Mutating a minibinder against a Siphonobacter ACT domain-containing protein

The target was an ACT domain-containing protein from Siphonobacter.

Target sequence: MKQISFQTNLDSPLGIQLIKETLAPLGITRFSVDFISHSLEVFSEWIAPERIAEALKKLDIHCQLLAVK

Starting binder sequence: PSPPEEFVIFIEFYVRFVEEAIKNGEDYVNYKAVKRMHDYAIKFLEENPDLSEKAREKIKDAIKKLKKYAKILKERQ

Here is the predicted structure of the unmutated complex.
Amino acid sequence: MKQISFQTNLDSPLGIQLIKETLAPLGITRFSVDFISHSLEVFSEWIAPERIAEALKKLDIHCQLLAVK
Amino acid sequence: PSPPEEFVIFIEFYVRFVEEAIKNGEDYVNYKAVKRMHDYAIKFLEENPDLSEKAREKIKDAIKKLKKYAKILKERQ
Repeated sequence: MKQISFQTNLDSPLGIQLIKETLAPLGITRFSVDFISHSLEVFSEWIAPERIAEALKKLDIHCQLLAVK
Repeated sequence: PSPPEEFVIFIEFYVRFVEEAIKNGEDYVNYKAVKRMHDYAIKFLEENPDLSEKAREKIKDAIKKLKKYAKILKERQ
């Protein structure tokens, strides 16, 4: 399982359910948000970070890759 | 002035967000995130001495809750 970290424009809990719904079709069920650092951590084995960022862009969430661990 | 009261609205909503995540066993908020928000709220009080007494008390209540929730999340890691 890879931990993929993004810098984002996230600033509110309001969209959390939409994030869940957007990531679920990619097989992603585990993620964490931080509204002070504006970071999103996603846990996935197979999905390229670019596919995650592309999916979240549909929600106006802009993701810049920070790390894959 | 456009208030630091926007932070009061945000932090009260954030506390409820954390409460729901804990209640439902959701992973979208973790110890590190809650601890960072807790510390941020403390610094916010220090940097905004002109807050109304009501706003200040609401933030203090939120800080107390976030400290408790951070402990719960740390123990569940």

All structures and binding effects here were computed rather than measured, and may be mistaken.

Round 1 mutated binder tyrosine 14 to leucine, and the modelled interface improved. In the first helix, tyrosine had touched only target Phe35, whereas leucine reached Pro13 too, suggesting that a compact aliphatic side chain fitted this nonpolar patch better. Binder Phe10 also gained contact with target Ile36. Three contacts disappeared: the salt bridge from binder Glu26 to target Lys20, the backbone hydrogen bond from binder Tyr28 to target Phe31, and the packing of binder Met37 against target Ile36. The variant became the parent sequence.

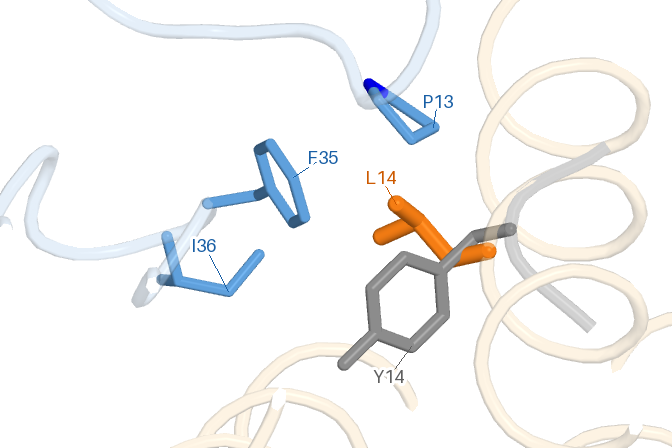
Tyrosine 14 to leucine near target Pro13, Phe35 and Ile36, with the old side chain gray, the new one orange and target residues blue. These views use one predicted model apiece and draw its polar contacts as dashes; a bond that most other predictions lack is treated as absent in the text.

Round 2 changed binder phenylalanine 17 to leucine, and predicted affinity fell sharply. Both side chains lay against target Pro13, Ile16 and Phe35, but leucine may have filled that space less completely. Binder Phe10 lost target Ile36, and the return of the bonds to target Lys20 and Phe31 did not compensate. The parent sequence stayed.

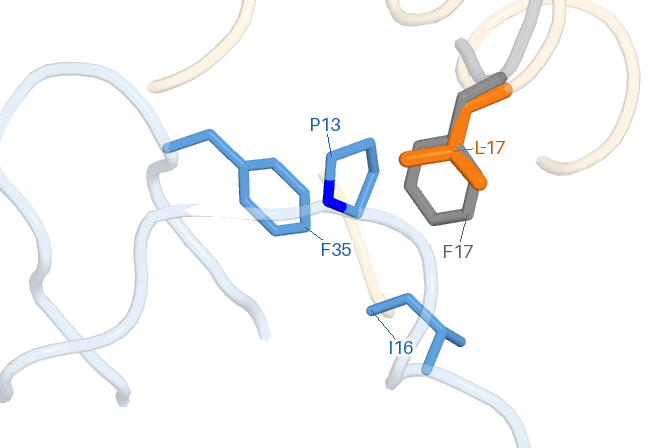
Phenylalanine 17 to leucine beside target Pro13, Ile16 and Phe35.

Round 3 combined binder glutamate 19 to lysine with aspartate 27 to serine, and the variant was predicted to bind more tightly. Position 19 had no lasting target contact in either form. In the loop after the first helix, Asp27 had formed a salt bridge with target Arg30. Ser27 instead hydrogen-bonded to the backbone of target Phe31, while keeping the backbone bond to target Ser32. A small hydroxyl plausibly suited this strand, though neither mutation was tested alone. Both entered the parent sequence.

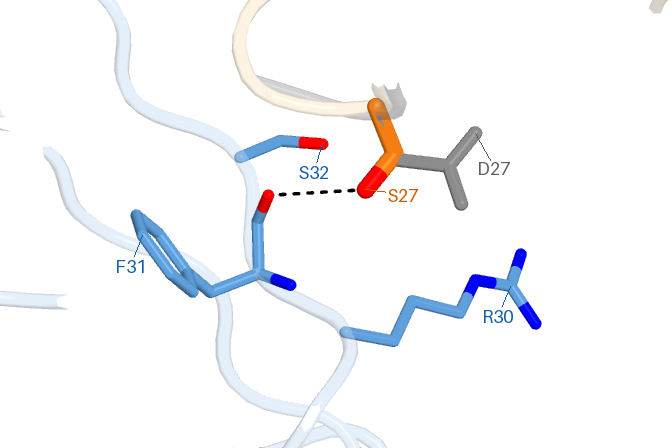
Aspartate 27 to serine beside target Arg30, Phe31 and Ser32.

In round 4, binder phenylalanine 13 to histidine was predicted to weaken binding. Histidine kept the contacts with target Pro13 and Leu14, but its smaller, more polar ring was probably a poorer partner for those nonpolar residues. The mutation was dropped.

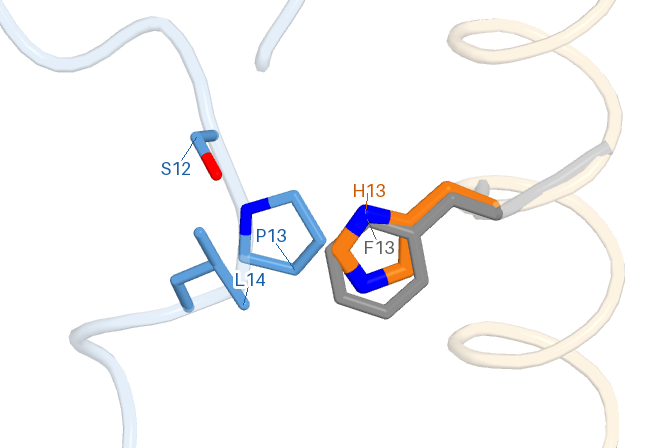
Phenylalanine 13 to histidine near target Ser12, Pro13 and Leu14.

Round 5 paired binder phenylalanine 17 to leucine with alanine 55 to leucine, and the modelled interface deteriorated. Leu17 retained target Ile16 and Phe35 but no longer reached Pro13, and binder Val29 lost target Phe35. Position 55, in the third helix, made no consistent target contact before or after. Neither mutation was kept.

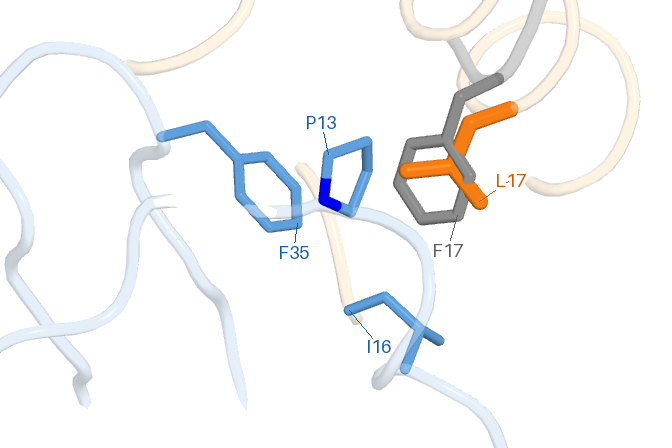
Phenylalanine 17 to leucine with target Pro13, Ile16 and Phe35.

Round 6 made binder phenylalanine 17 to leucine together with asparagine 30 to serine, and predicted affinity dropped steeply. Phe17 had covered three nonpolar target residues, while Asn30, in the loop, had only grazed target Ser32 and Glu41. The variant could not be placed reliably on the target, so its contacts were unknown, and it was discarded.

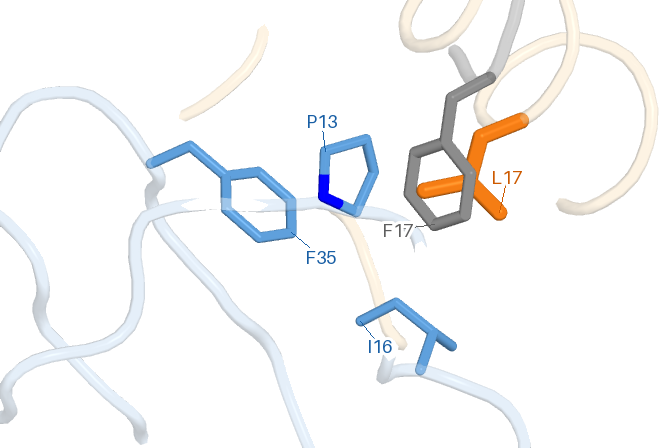
Phenylalanine 17 to leucine, shown with target Pro13, Ile16 and Phe35.

Round 7 applied binder phenylalanine 17 to leucine alone to the current parent sequence, and it was predicted to diminish binding greatly. As in round 5, position 17 lost target Pro13 and binder Val29 lost target Phe35, while the bonds to target Lys20 and Phe31 reappeared. The larger aromatic ring seemed necessary to fill this site, and it stayed. The contacts did not explain why the penalty had been milder alongside binder Leu55.

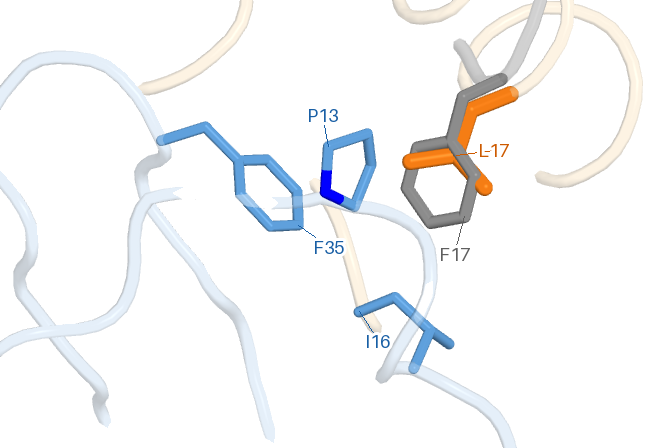
Phenylalanine 17 to leucine against target Pro13, Ile16 and Phe35.

Round 8 changed binder proline 1 to methionine and alanine 41 to leucine, giving a variant predicted to bind more weakly. Neither the chain's tip nor position 41 in the second helix steadily touched the target, before or after. Target Ile36 lost binder Phe10 and gained binder Met37, hinting at an indirect shift in packing. Both mutations were left out.

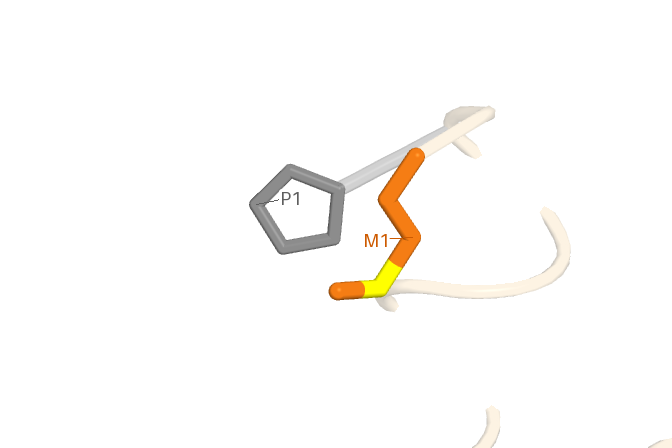
Proline 1 to methionine, with the old binder laid onto the new pose and no target residue close enough to draw.

In round 9, binder leucine 14 to methionine and valine 29 to isoleucine made predicted affinity fall. Met14 still touched target Pro13 and Phe35, and Ile29 still touched Phe35. However, binder Ser27 lost both hydrogen bonds to the target strand, although binder Asn30 gained one to target Ser32. The longer side chains may have nudged the loop aside, but their effects could not be separated. The parent sequence was retained.

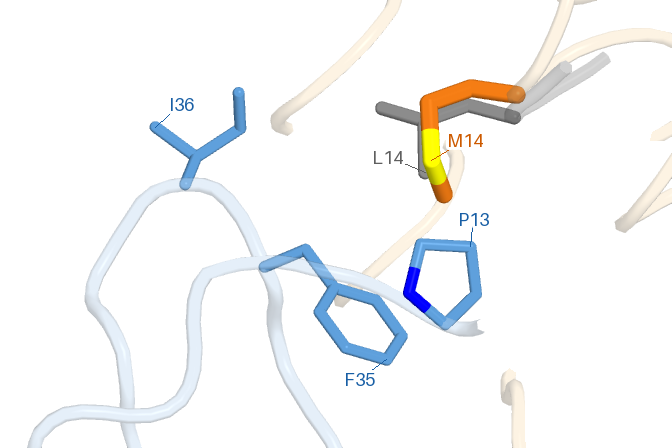
Leucine 14 to methionine near target Pro13, Phe35 and Ile36.

Round 10 mutated binder lysine 32 to histidine and tyrosine 40 to arginine, leaving predicted affinity essentially unchanged. Both sat in the second helix. Position 32 only brushed target Asp34 in either form, and arginine lay against target Ile36 as tyrosine had, perhaps through the nonpolar stretch of its side chain. The pair was not adopted.

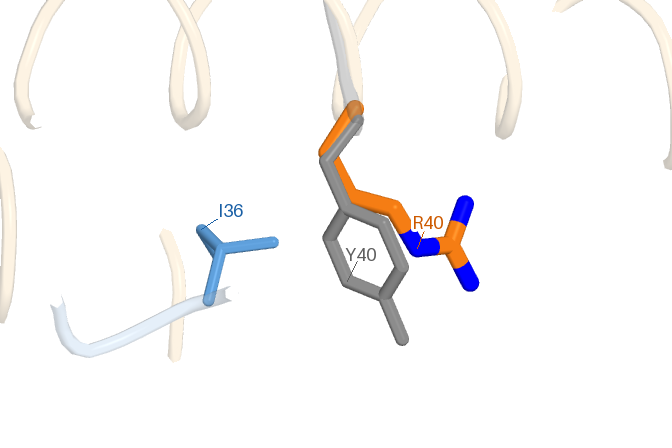
Tyrosine 40 to arginine beside target Ile36.

Round 11 combined binder phenylalanine 10 to leucine with phenylalanine 13 to tyrosine, and the modelled interface deteriorated markedly. Leu10 no longer held target Ile36, though binder Met37 picked it up. Tyr13 kept target Pro13 and Leu14 but brought a hydroxyl to a nonpolar patch. Either change could have been costly, and both phenylalanines stayed.

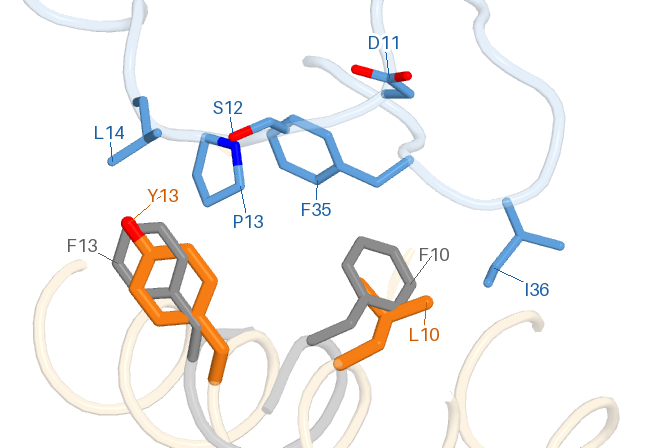
Phenylalanine 10 to leucine and phenylalanine 13 to tyrosine near target Pro13, Leu14, Phe35 and Ile36.

Binder alanine 33 to serine, in round 12, was predicted to diminish binding. Both residues rested against target Asp34 from the second helix. Serine's hydroxyl gained no hydrogen bond to the target, and binder Val29 lost target Phe35, suggesting little tolerance here for added bulk or polarity. Alanine was kept.

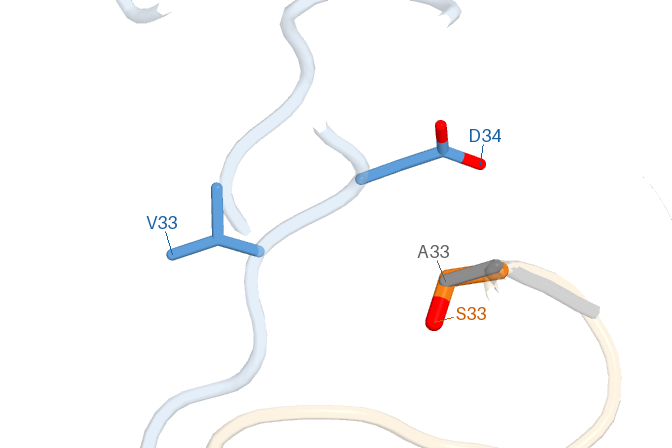
Alanine 33 to serine beside target Val33 and Asp34.

Round 13 changed binder phenylalanine 10 to valine and leucine 14 to phenylalanine, and the variant was predicted to bind far more weakly. No dependable placement emerged. Valine may have been too short to reach target Ile36, or the new ring may have crowded target Pro13 and Phe35. The pair was dropped.

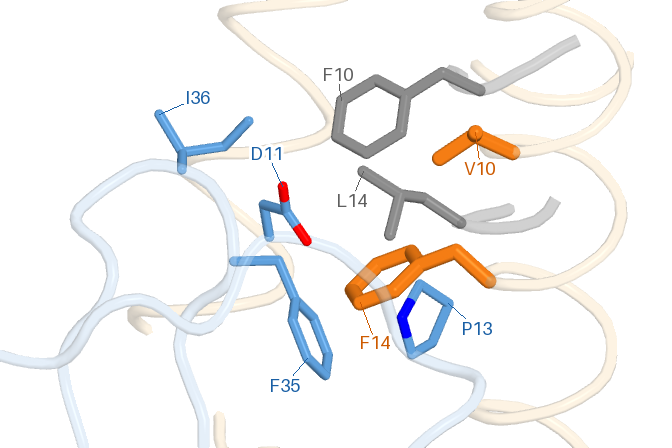
Phenylalanine 10 to valine and leucine 14 to phenylalanine near target Pro13, Phe35 and Ile36.

Round 14 tried binder isoleucine 42 to valine, and predicted affinity held roughly level. Neither side chain at this second-helix position engaged the target, so removing one methyl group apparently mattered little. The parent sequence stood.

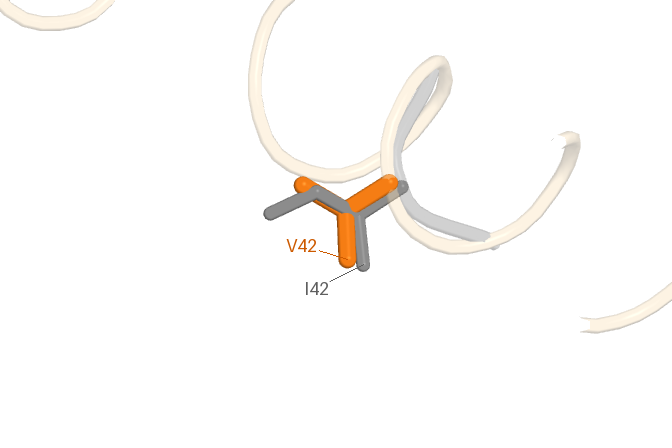
Isoleucine 42 to valine, with no target residue close enough to draw.

In round 15, binder serine 27 to alanine with tyrosine 40 to phenylalanine was predicted to weaken binding severely. The variant's position on the target was uncertain. Each mutation removed a hydroxyl: Ser27 had hydrogen-bonded to the backbone of target Phe31, whereas Tyr40 had only leaned on target Ile36. That made serine the likelier loss, though neither was isolated. Both mutations were discarded.

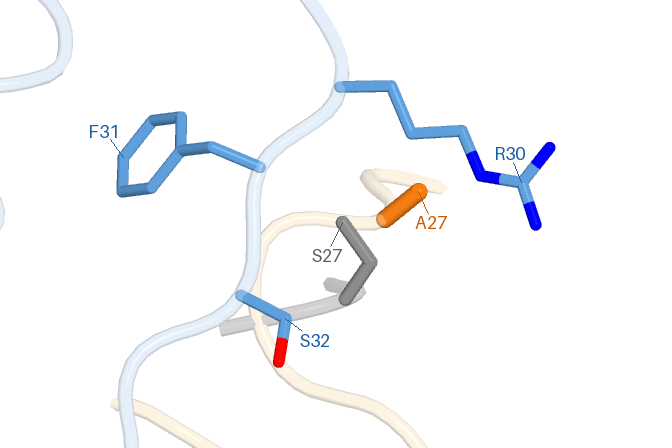
Serine 27 to alanine beside target Arg30, Phe31 and Ser32.

Round 16 tested binder asparagine 30 to serine alone, and predicted affinity fell substantially. Asparagine's faint contacts with target Ser32 and Glu41 vanished, which hardly explained so large an effect. Its amide may have helped shape the binder's loop, and it was retained.

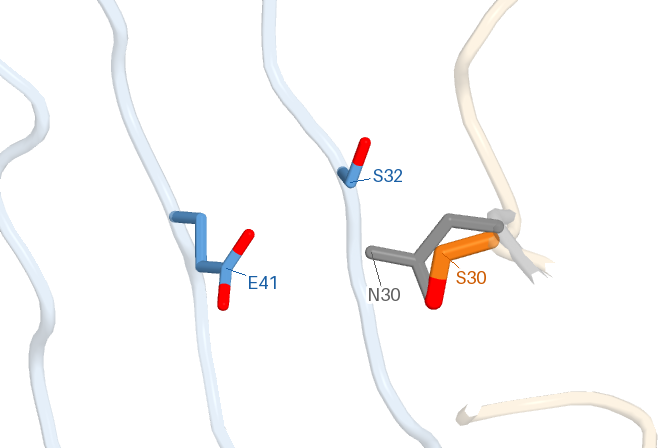
Asparagine 30 to serine near target Ser32 and Glu41.

Round 17 mutated binder glutamate 57 to lysine, and the modelled interface was about as good as before. This third-helix position had no stable target contact with either charge, which probably explained the indifference. The mutation was not carried forward.

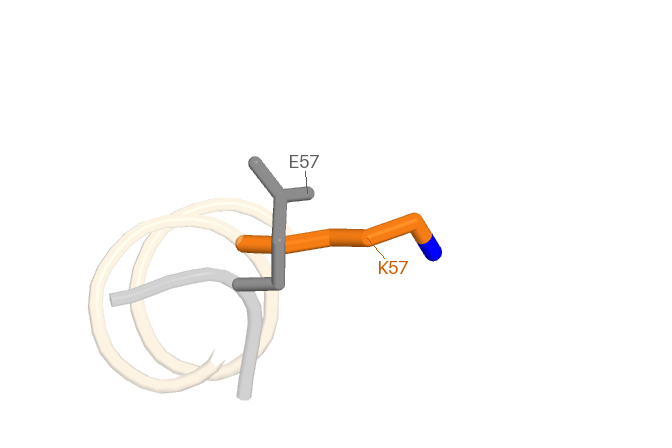
Glutamate 57 to lysine, with no target residue near enough to show.

With binder arginine 36 to leucine in round 18, the variant was predicted to bind much more weakly. From the second helix, arginine had formed a salt bridge with target Asp34 and lain against target Ile36 and Ser37. Leucine could not pair with the acid, a likely reason that no convincing complex emerged. Arginine stayed.

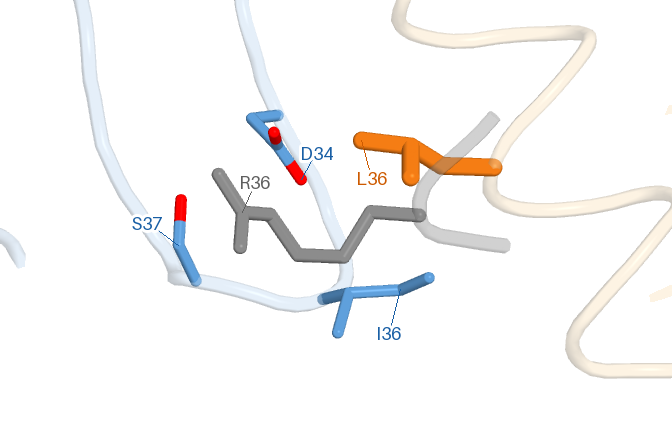
Arginine 36 to leucine near target Asp34, Ile36 and Ser37.

Round 19 paired binder tyrosine 28 to methionine with arginine 36 to lysine, and the modelled interface deteriorated badly. The variant had no reliable placement. In the loop, Tyr28 had covered target Ile16 and Phe31 while its backbone hydrogen-bonded to that of target Val33. Methionine lacked the ring, and lysine kept arginine's charge but not its broad hydrogen-bonding group. Either could have mattered, and neither was kept.

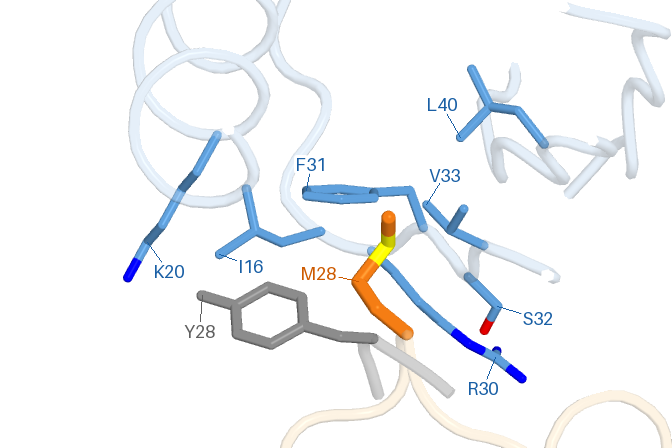
Tyrosine 28 to methionine, with the variant laid onto the earlier design's pose, near target Ile16, Phe31 and Val33.

The best design was the parent sequence from round 3, carrying tyrosine 14 to leucine, glutamate 19 to lysine and aspartate 27 to serine. It was predicted to bind far more tightly than the starting binder, with a confidently modelled interface.

Final binder sequence: PSPPEEFVIFIEFLVRFVKEAIKNGESYVNYKAVKRMHDYAIKFLEENPDLSEKAREKIKDAIKKLKKYAKILKERQ

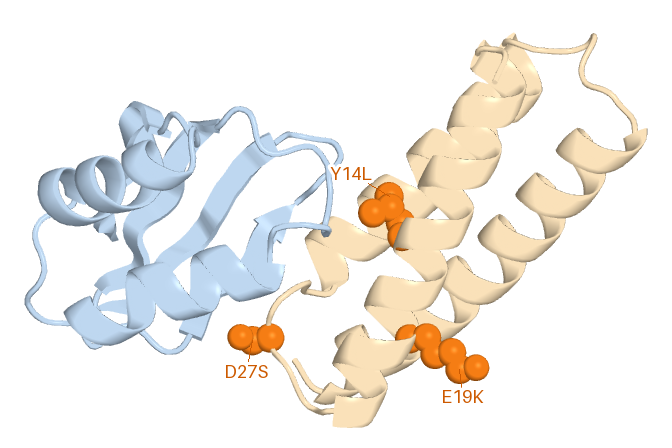
The whole final complex, with the target pale blue, the binder pale orange and side chains that differ from the start as orange spheres.

For this target, the predictions favored close nonpolar packing over its Pro13, Leu14, Ile16, Phe35 and Ile36. The binder's first helix did best with phenylalanine at 13 and 17 and leucine rather than tyrosine at 14, with support for phenylalanine at 10 coming only from paired mutations. In the binder's loop, the favored arrangement had Ser27 and Tyr28 hydrogen-bonding along the target strand from Phe31 to Val33, Val29 against target Phe35, and asparagine at 30. The binder's second helix did best with a small, nonpolar Ala33 and with Arg36 paired to target Asp34.

The predictions argued against shrinking binder Phe17 to leucine, making binder positions 13 or 33 more polar, shortening binder Asn30 to serine, or removing the charge at binder position 36. Binder positions 32, 40, 42 and 57 tolerated some substitutions, but with no predicted gain.